The target is a protein from Microsporidia that contains a glucosamine/galactosamine-6-phosphate isomerase domain.

Target sequence: MGFLFTEDFNGKLYEILEGYCGKGLTLMVSGGSLQQCLDDRRYSDMDTSGWKIFYSDERADQDYLNYTSSLPFISRTNAEIHRIHTSRPLDEAVRMYSAELVDIDICLLGIGGDGHICSLPPECPELSSNDYVVALEGSFPVSPKRVTITPRFINEKVGELYFVVPGSKKKGVSAPDRSIVEKIKKDFVVILEK

The binder is a 121-residue nanobody, numbered sequentially rather than by an antibody scheme.

Starting sequence: EVQLVESGGGLVQPGGSLRLSCAASGRGYSKYNKGWFRQAPGKGRELVASINRFVDLTYYPDSVEGRFTISRDNAKRMVYLQMNSLRAEDTAVYYCAAGLTLRGGRTPDYWGQGTQVTVSS

The target's site combines a helix bearing Glu15 and Ile16, the following loop from Gly19 to Gly24, and strands bearing Leu4, Glu160 and Tyr162. Nonpolar surface is interspersed with charges, including Lys23 and Asp105. All structures and effects on binding described here are computed predictions, not laboratory measurements. Each step is compared with the baseline, the best design up to that point, and substitutions always concern the binder.

## Step 1: positions 32, 54 and 103

Changing Tyr32 to Trp, Phe54 to Leu and Arg103 to Trp is expected to reduce affinity. In CDR2, leucine keeps the phenylalanine's contacts with target Leu4, Ile16 and Tyr162 but loses Glu15, suggesting a poorer fill. Trp32 only grazes target Lys23. Trp103 trades an unfavorable proximity to target Lys186 for packing on Val158 and Gly159, while binder Arg106 stops packing against target Tyr20.

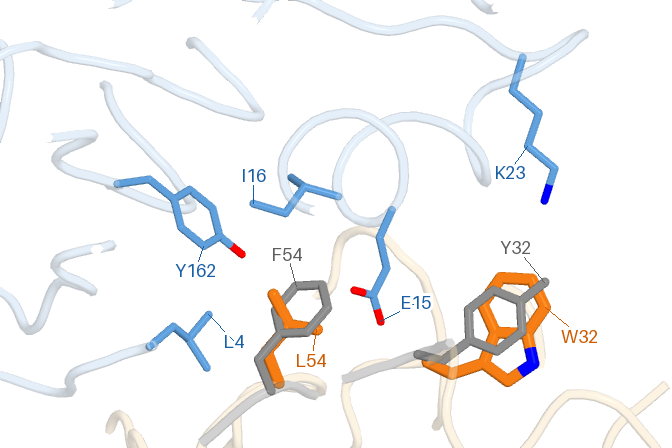
Phe54 to Leu and Tyr32 to Trp near target Leu4, Glu15, Ile16, Lys23 and Tyr162, with old side chains gray, new ones orange and target residues blue. Throughout, dashed lines are the polar contacts of just the one model drawn; the description keeps to bonds found in a majority of the models.

## Step 2: positions 52, 57 and 100

Asn52 to Phe, Leu57 to Ser and Leu100 to Ser are together expected to hurt greatly, leaving no reliable binding geometry. Leu57 lay against target Met1, Asp187 and Phe188, and Leu100 against Gly19 and Tyr20. Small, polar serines probably cannot cover these surfaces, and phenylalanine adds bulk where Asn52 made only marginal contact.

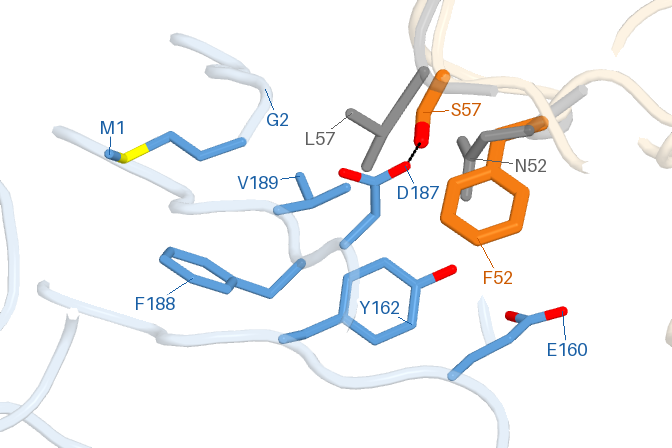
Leu57 to Ser and Asn52 to Phe, with target Met1, Glu160, Tyr162, Asp187 and Phe188.

## Step 3: positions 53 and 106

Affinity is expected to fall with Arg53 to Lys and Arg106 to Thr. Arg53 formed a salt bridge with target Glu160 and a hydrogen bond to the Ile16 backbone, whereas lysine merely brushes Tyr162. Arginine's branched head may be needed to reach both partners. In CDR3, Thr106 keeps none of Arg106's contacts with target Tyr20, Gly24 and Asp105.

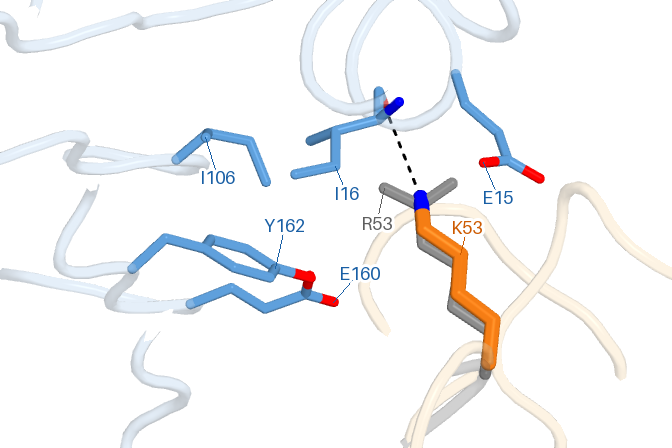
Arg53 to Lys beside target Ile16, Glu160 and Tyr162.

## Step 4: positions 54 and 101

Pairing Phe54 to Gly with Thr101 to Ser is expected to reduce affinity sharply, and the complex cannot be modelled with confidence. Glycine removes the ring that covered the target's patch around Leu4 and Ile16, a plausible cause. Serine retains a hydroxyl like the one Thr101 offered target Tyr20, but its separate effect is unknown.

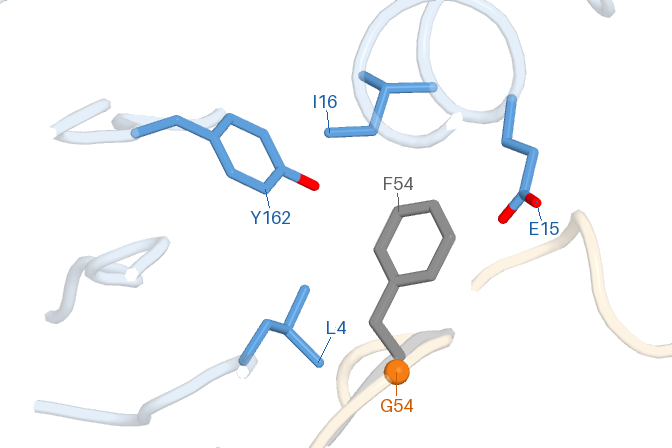
Phe54 to Gly among target Leu4, Glu15, Ile16 and Tyr162.

## Step 5: positions 53, 103 and 106

A large loss of affinity is expected from Arg53 to Lys, Arg103 to Ile and Arg106 to Phe. No dependable pose emerges. Isoleucine removes a positive charge near target Lys186, but the arginines that paired with target Glu160 and Asp105 are also gone, and phenylalanine cannot form a salt bridge.

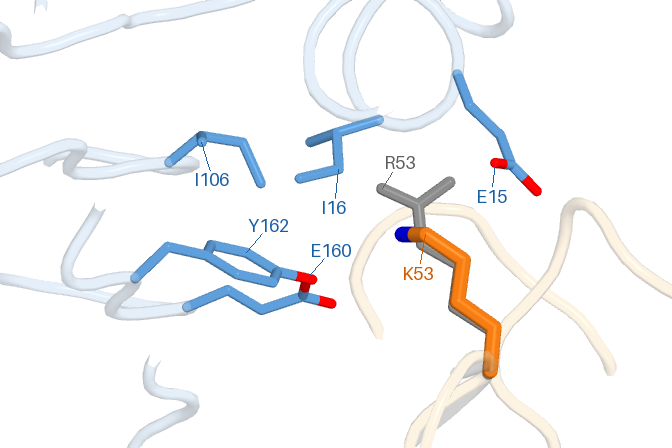
Arg53 to Lys, shown with target Glu15, Ile16 and Glu160.

## Step 6: positions 33, 54 and 106

The combination of Asn33 to Ser, Phe54 to Leu and Arg106 to Tyr is expected to hurt. In CDR1, the shorter serine loses Asn33's hydrogen bond to target Glu160, and Leu54 again misses Glu15. Tyr106 preserves packing on target Tyr20 without the bonds to Gly24 and Asp105. Binder Thr101 switches its hydrogen bond from target Tyr20 to Glu160, which loses its salt bridge with binder Arg53.

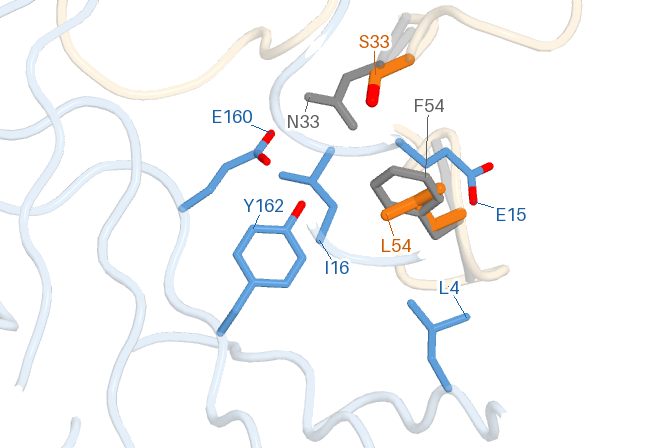
Phe54 to Leu and Asn33 to Ser, with target Leu4, Glu15, Ile16, Glu160 and Tyr162.

## Step 7: positions 53, 57 and 106

Arg53 to Leu, Leu57 to Asp and Arg106 to Ser are expected to hurt severely, with the binder's placement left uncertain. Neither arginine's replacement can pair with a carboxylate. Aspartate also puts a negative charge where leucine lay beside target Asp187, which could be repulsive.

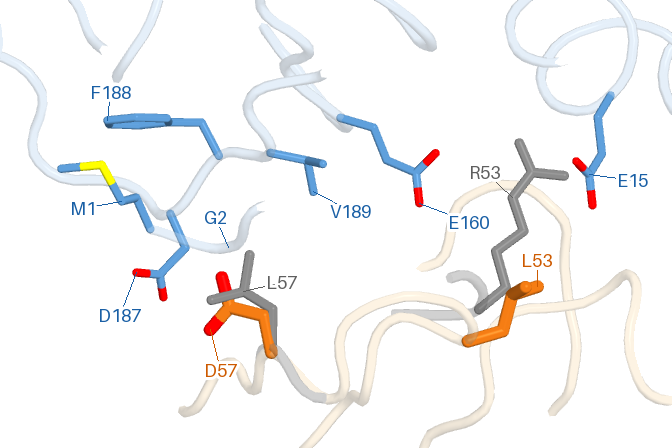
Leu57 to Asp and Arg53 to Leu, overlaid on the baseline pose near target Met1, Glu160, Asp187 and Phe188.

## Step 8: positions 54 and 57

With Phe54 to Ile and Leu57 to Tyr, affinity is expected to drop steeply. No convincing complex is predicted, although both side chains remain largely nonpolar. Shape may therefore matter: isoleucine lacks the flat ring that met target Leu4 and Tyr162, and tyrosine may be too large beside Met1 and Phe188.

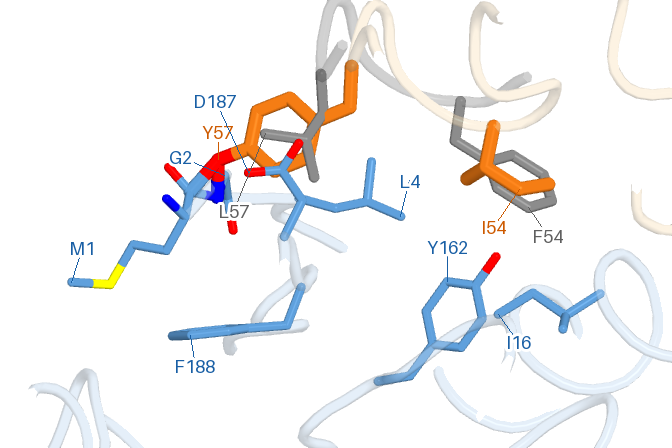
Leu57 to Tyr and Phe54 to Ile, with target Met1, Leu4, Ile16, Tyr162 and Phe188.

## Step 9: positions 54, 58 and 100

Substituting Phe54 to Val, Thr58 to Lys and Leu100 to Ile is expected to reduce affinity greatly, again without a trustworthy pose. Thr58 scarcely met target Asp187, and isoleucine matches leucine in size. Valine's much smaller surface for covering target Leu4, Ile16 and Tyr162 is the likeliest explanation, though it is not tested alone.

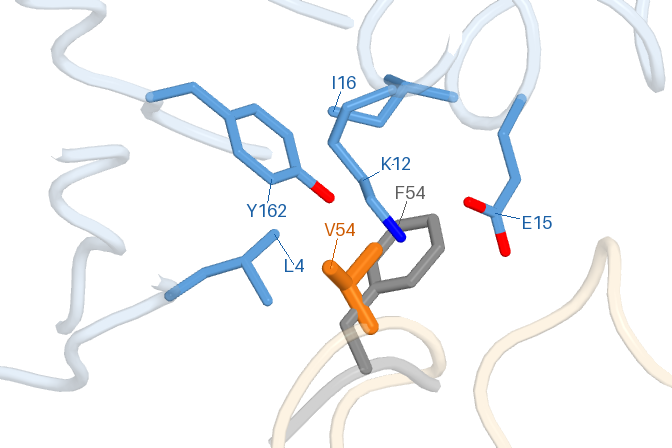
Phe54 to Val beside target Leu4, Glu15, Ile16 and Tyr162.

## Step 10: positions 102 and 109

Leu102 to Lys and Asp109 to Glu, both in CDR3, are expected to enhance affinity. Leu102 had no stable partner, whereas lysine forms a salt bridge with target Asp105 and a hydrogen bond to the Gly24 backbone. Glu109 maintains the salt bridge to target Lys23. Nearby, binder Thr101 gains a hydrogen bond to target Glu160, and binder Arg103 moves clear of target Lys186. The added charge pairing plausibly contributes, and both substitutions enter the baseline.

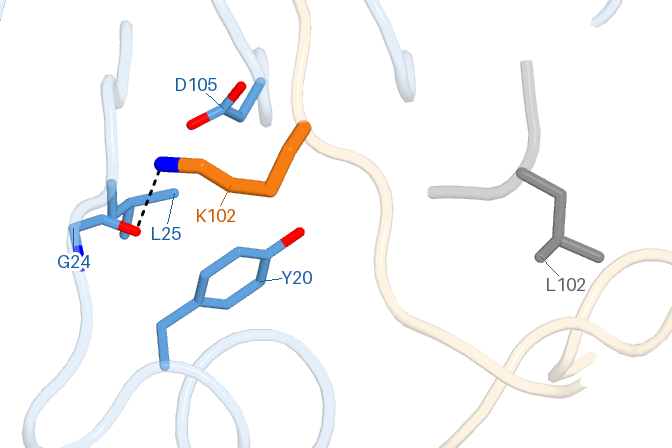
Leu102 to Lys near target Tyr20, Gly24 and Asp105, with the old binder overlaid on the new pose.

## Step 11: positions 101 and 109

Thr101 to Ser with Glu109 to Lys is expected to hurt badly, and no reliable pose results. Reversing the charge at 109 replaces the partner of target Lys23 with a residue likely to repel it. Serine also trims a side chain that rested on target Gly159 and Glu160.

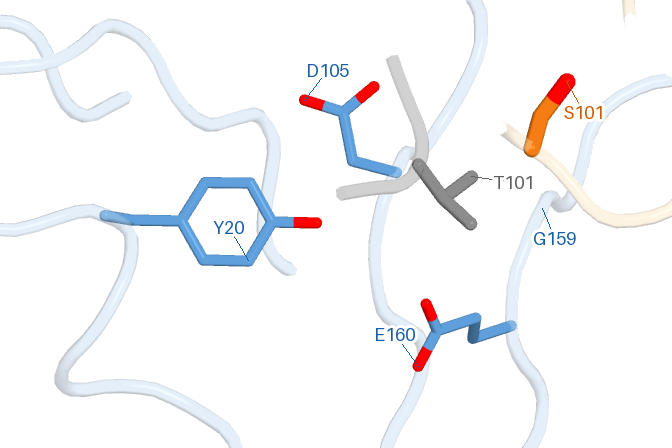
Thr101 to Ser, overlaid on the baseline pose with target Tyr20, Gly159 and Glu160.

## Step 12: positions 53 and 109

Much weaker affinity is expected from Arg53 to Lys and Glu109 to Ser. The binder finds no well-defined position. Serine cannot keep the salt bridge to target Lys23, and lysine, as step 3 suggests, may not reproduce arginine's bonds to target Ile16 and Glu160.

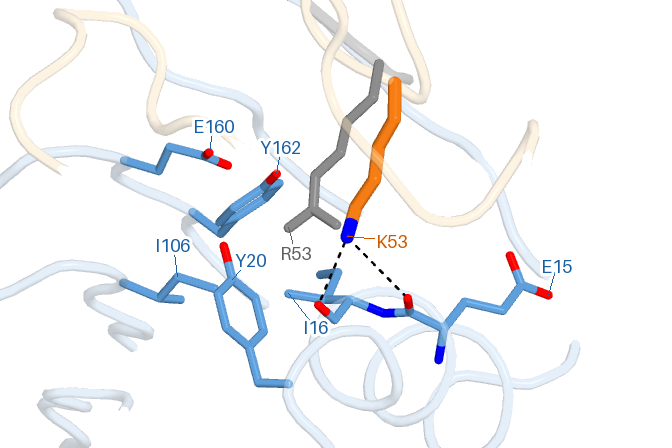
Arg53 to Lys among target Ile16, Tyr20, Glu160 and Tyr162.

## Step 13: positions 31, 101 and 103

Lys31 to Leu, Thr101 to Ile and Arg103 to Gln are expected to help. The pose shifts, bringing CDR1 onto the target: Leu31 packs against Glu18 and Gly19, where lysine barely reached Glu18. Binder Tyr32 now lies on target Gly19 and Tyr20 and hydrogen-bonds to the Gly19 backbone.

Ile101 and Gln103 make no lasting contacts, giving up Thr101's bonds to target Tyr20 and Glu160 and Arg103's to Asp105 and Glu156. Binder Glu109 also loses its salt bridge. The new CDR1 packing may outweigh these losses, but the contacts alone do not settle this. All three substitutions are carried forward.

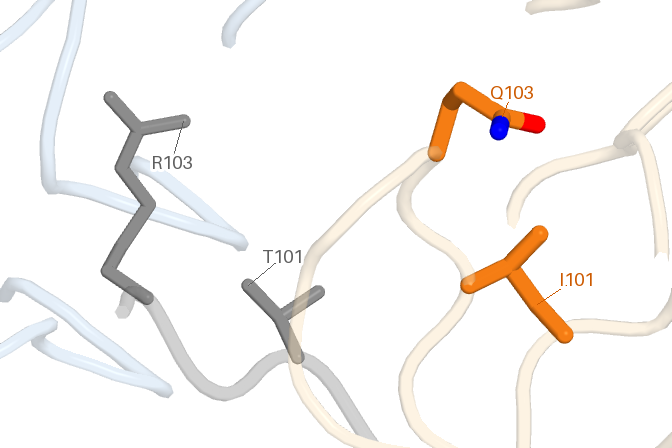
Arg103 to Gln and Thr101 to Ile, with the old binder overlaid on the new pose and no target residue near enough to draw.

## Step 14: positions 32 and 100

Changing Tyr32 to Phe and Leu100 to Ile is expected to enhance affinity. Phe32 keeps the packing on target Gly19 and Tyr20 without the hydrogen bond, so the hydroxyl appears dispensable. Ile100 meets the same target residues as leucine did: Tyr20, Asp105, Ile106 and Glu160. Binder Lys102 gains a salt bridge with target Asp103, but these small differences do not clearly explain the improvement. This design becomes the baseline.

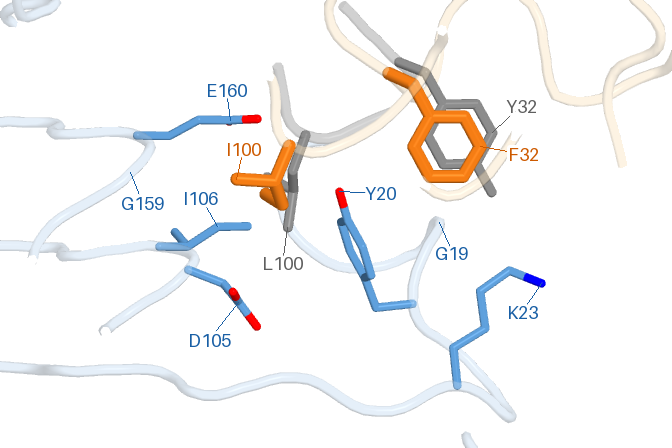
Leu100 to Ile and Tyr32 to Phe, with target Gly19, Tyr20, Asp105, Ile106 and Glu160.

## Step 15: positions 32, 53 and 102

Phe32 to Arg, Arg53 to Asp and Lys102 to Arg are expected to reduce affinity drastically, with no credible complex predicted. Aspartate at 53 would face the like charge of target Glu160, and Arg32 removes the ring lying on Gly19 and Tyr20. Arg102 conserves the charge that paired with target Asp103, making it a less likely cause.

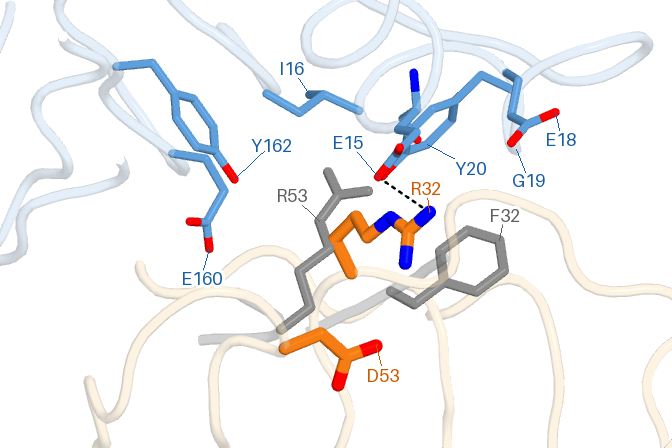
Phe32 to Arg and Arg53 to Asp near target Ile16, Gly19, Tyr20 and Glu160.

## Step 16: positions 32 and 53

Phe32 to Arg and Arg53 to Ile are expected to hurt greatly. The pose is unresolved even without an acid at 53, so repulsion is not required for such a loss. Isoleucine cannot form the polar bonds to target Ile16 and Glu160, and Arg32 again puts a charge in place of the packing ring.

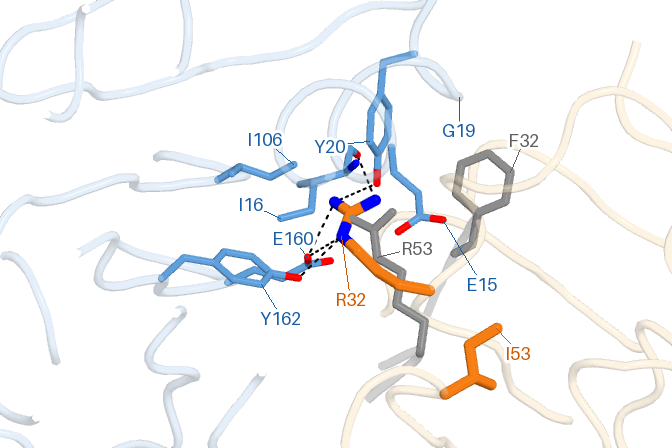
Phe32 to Arg and Arg53 to Ile, with target Ile16, Gly19, Tyr20 and Glu160.

## The resulting design

The best design is that of step 14, which has a confidently modelled interface and is expected to bind far better than the start. It carries Lys31 to Leu, Tyr32 to Phe, Leu100 to Ile, Thr101 to Ile, Leu102 to Lys, Arg103 to Gln and Asp109 to Glu.

Final sequence: EVQLVESGGGLVQPGGSLRLSCAASGRGYSLFNKGWFRQAPGKGRELVASINRFVDLTYYPDSVEGRFTISRDNAKRMVYLQMNSLRAEDTAVYYCAAGIIKQGGRTPEYWGQGTQVTVSS

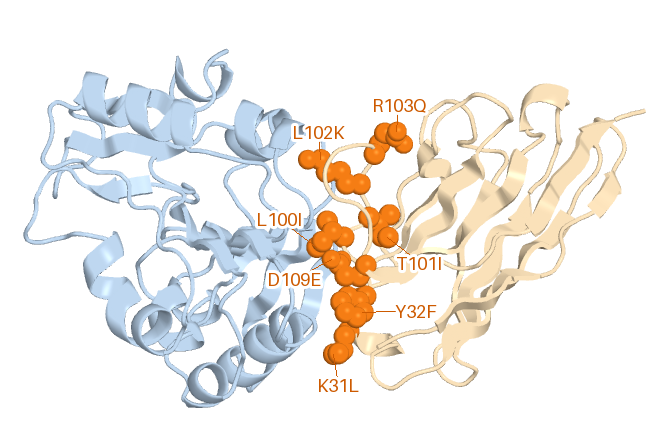
The final complex, with the target pale blue, the binder pale orange and side chains that differ from the start as orange spheres.

Because substitutions always came in groups, preferences at single positions are inferences. The predictions favor keeping three CDR2 residues: Arg53 to bridge target Ile16 and Glu160, aromatic Phe54 over Leu4, Ile16 and Tyr162, and aliphatic Leu57 against Met1 and Phe188. Every variant altering one of these fares worse. They also favor nonpolar side chains at binder positions 31, 32 and 100 around target Gly19 and Tyr20.

The target's acids are best met by hydrogen-bond donors and positive charges, with binder Asn33 at Glu160, Lys102 at Asp103 and Arg106 at Asp105. Binder positions 101 and 103 need no direct contact in the final pose. The predictions argue against replacing Arg53 or Arg106, shrinking Phe54, placing acids at 53 or 57, or introducing positive charge at 32 or 109.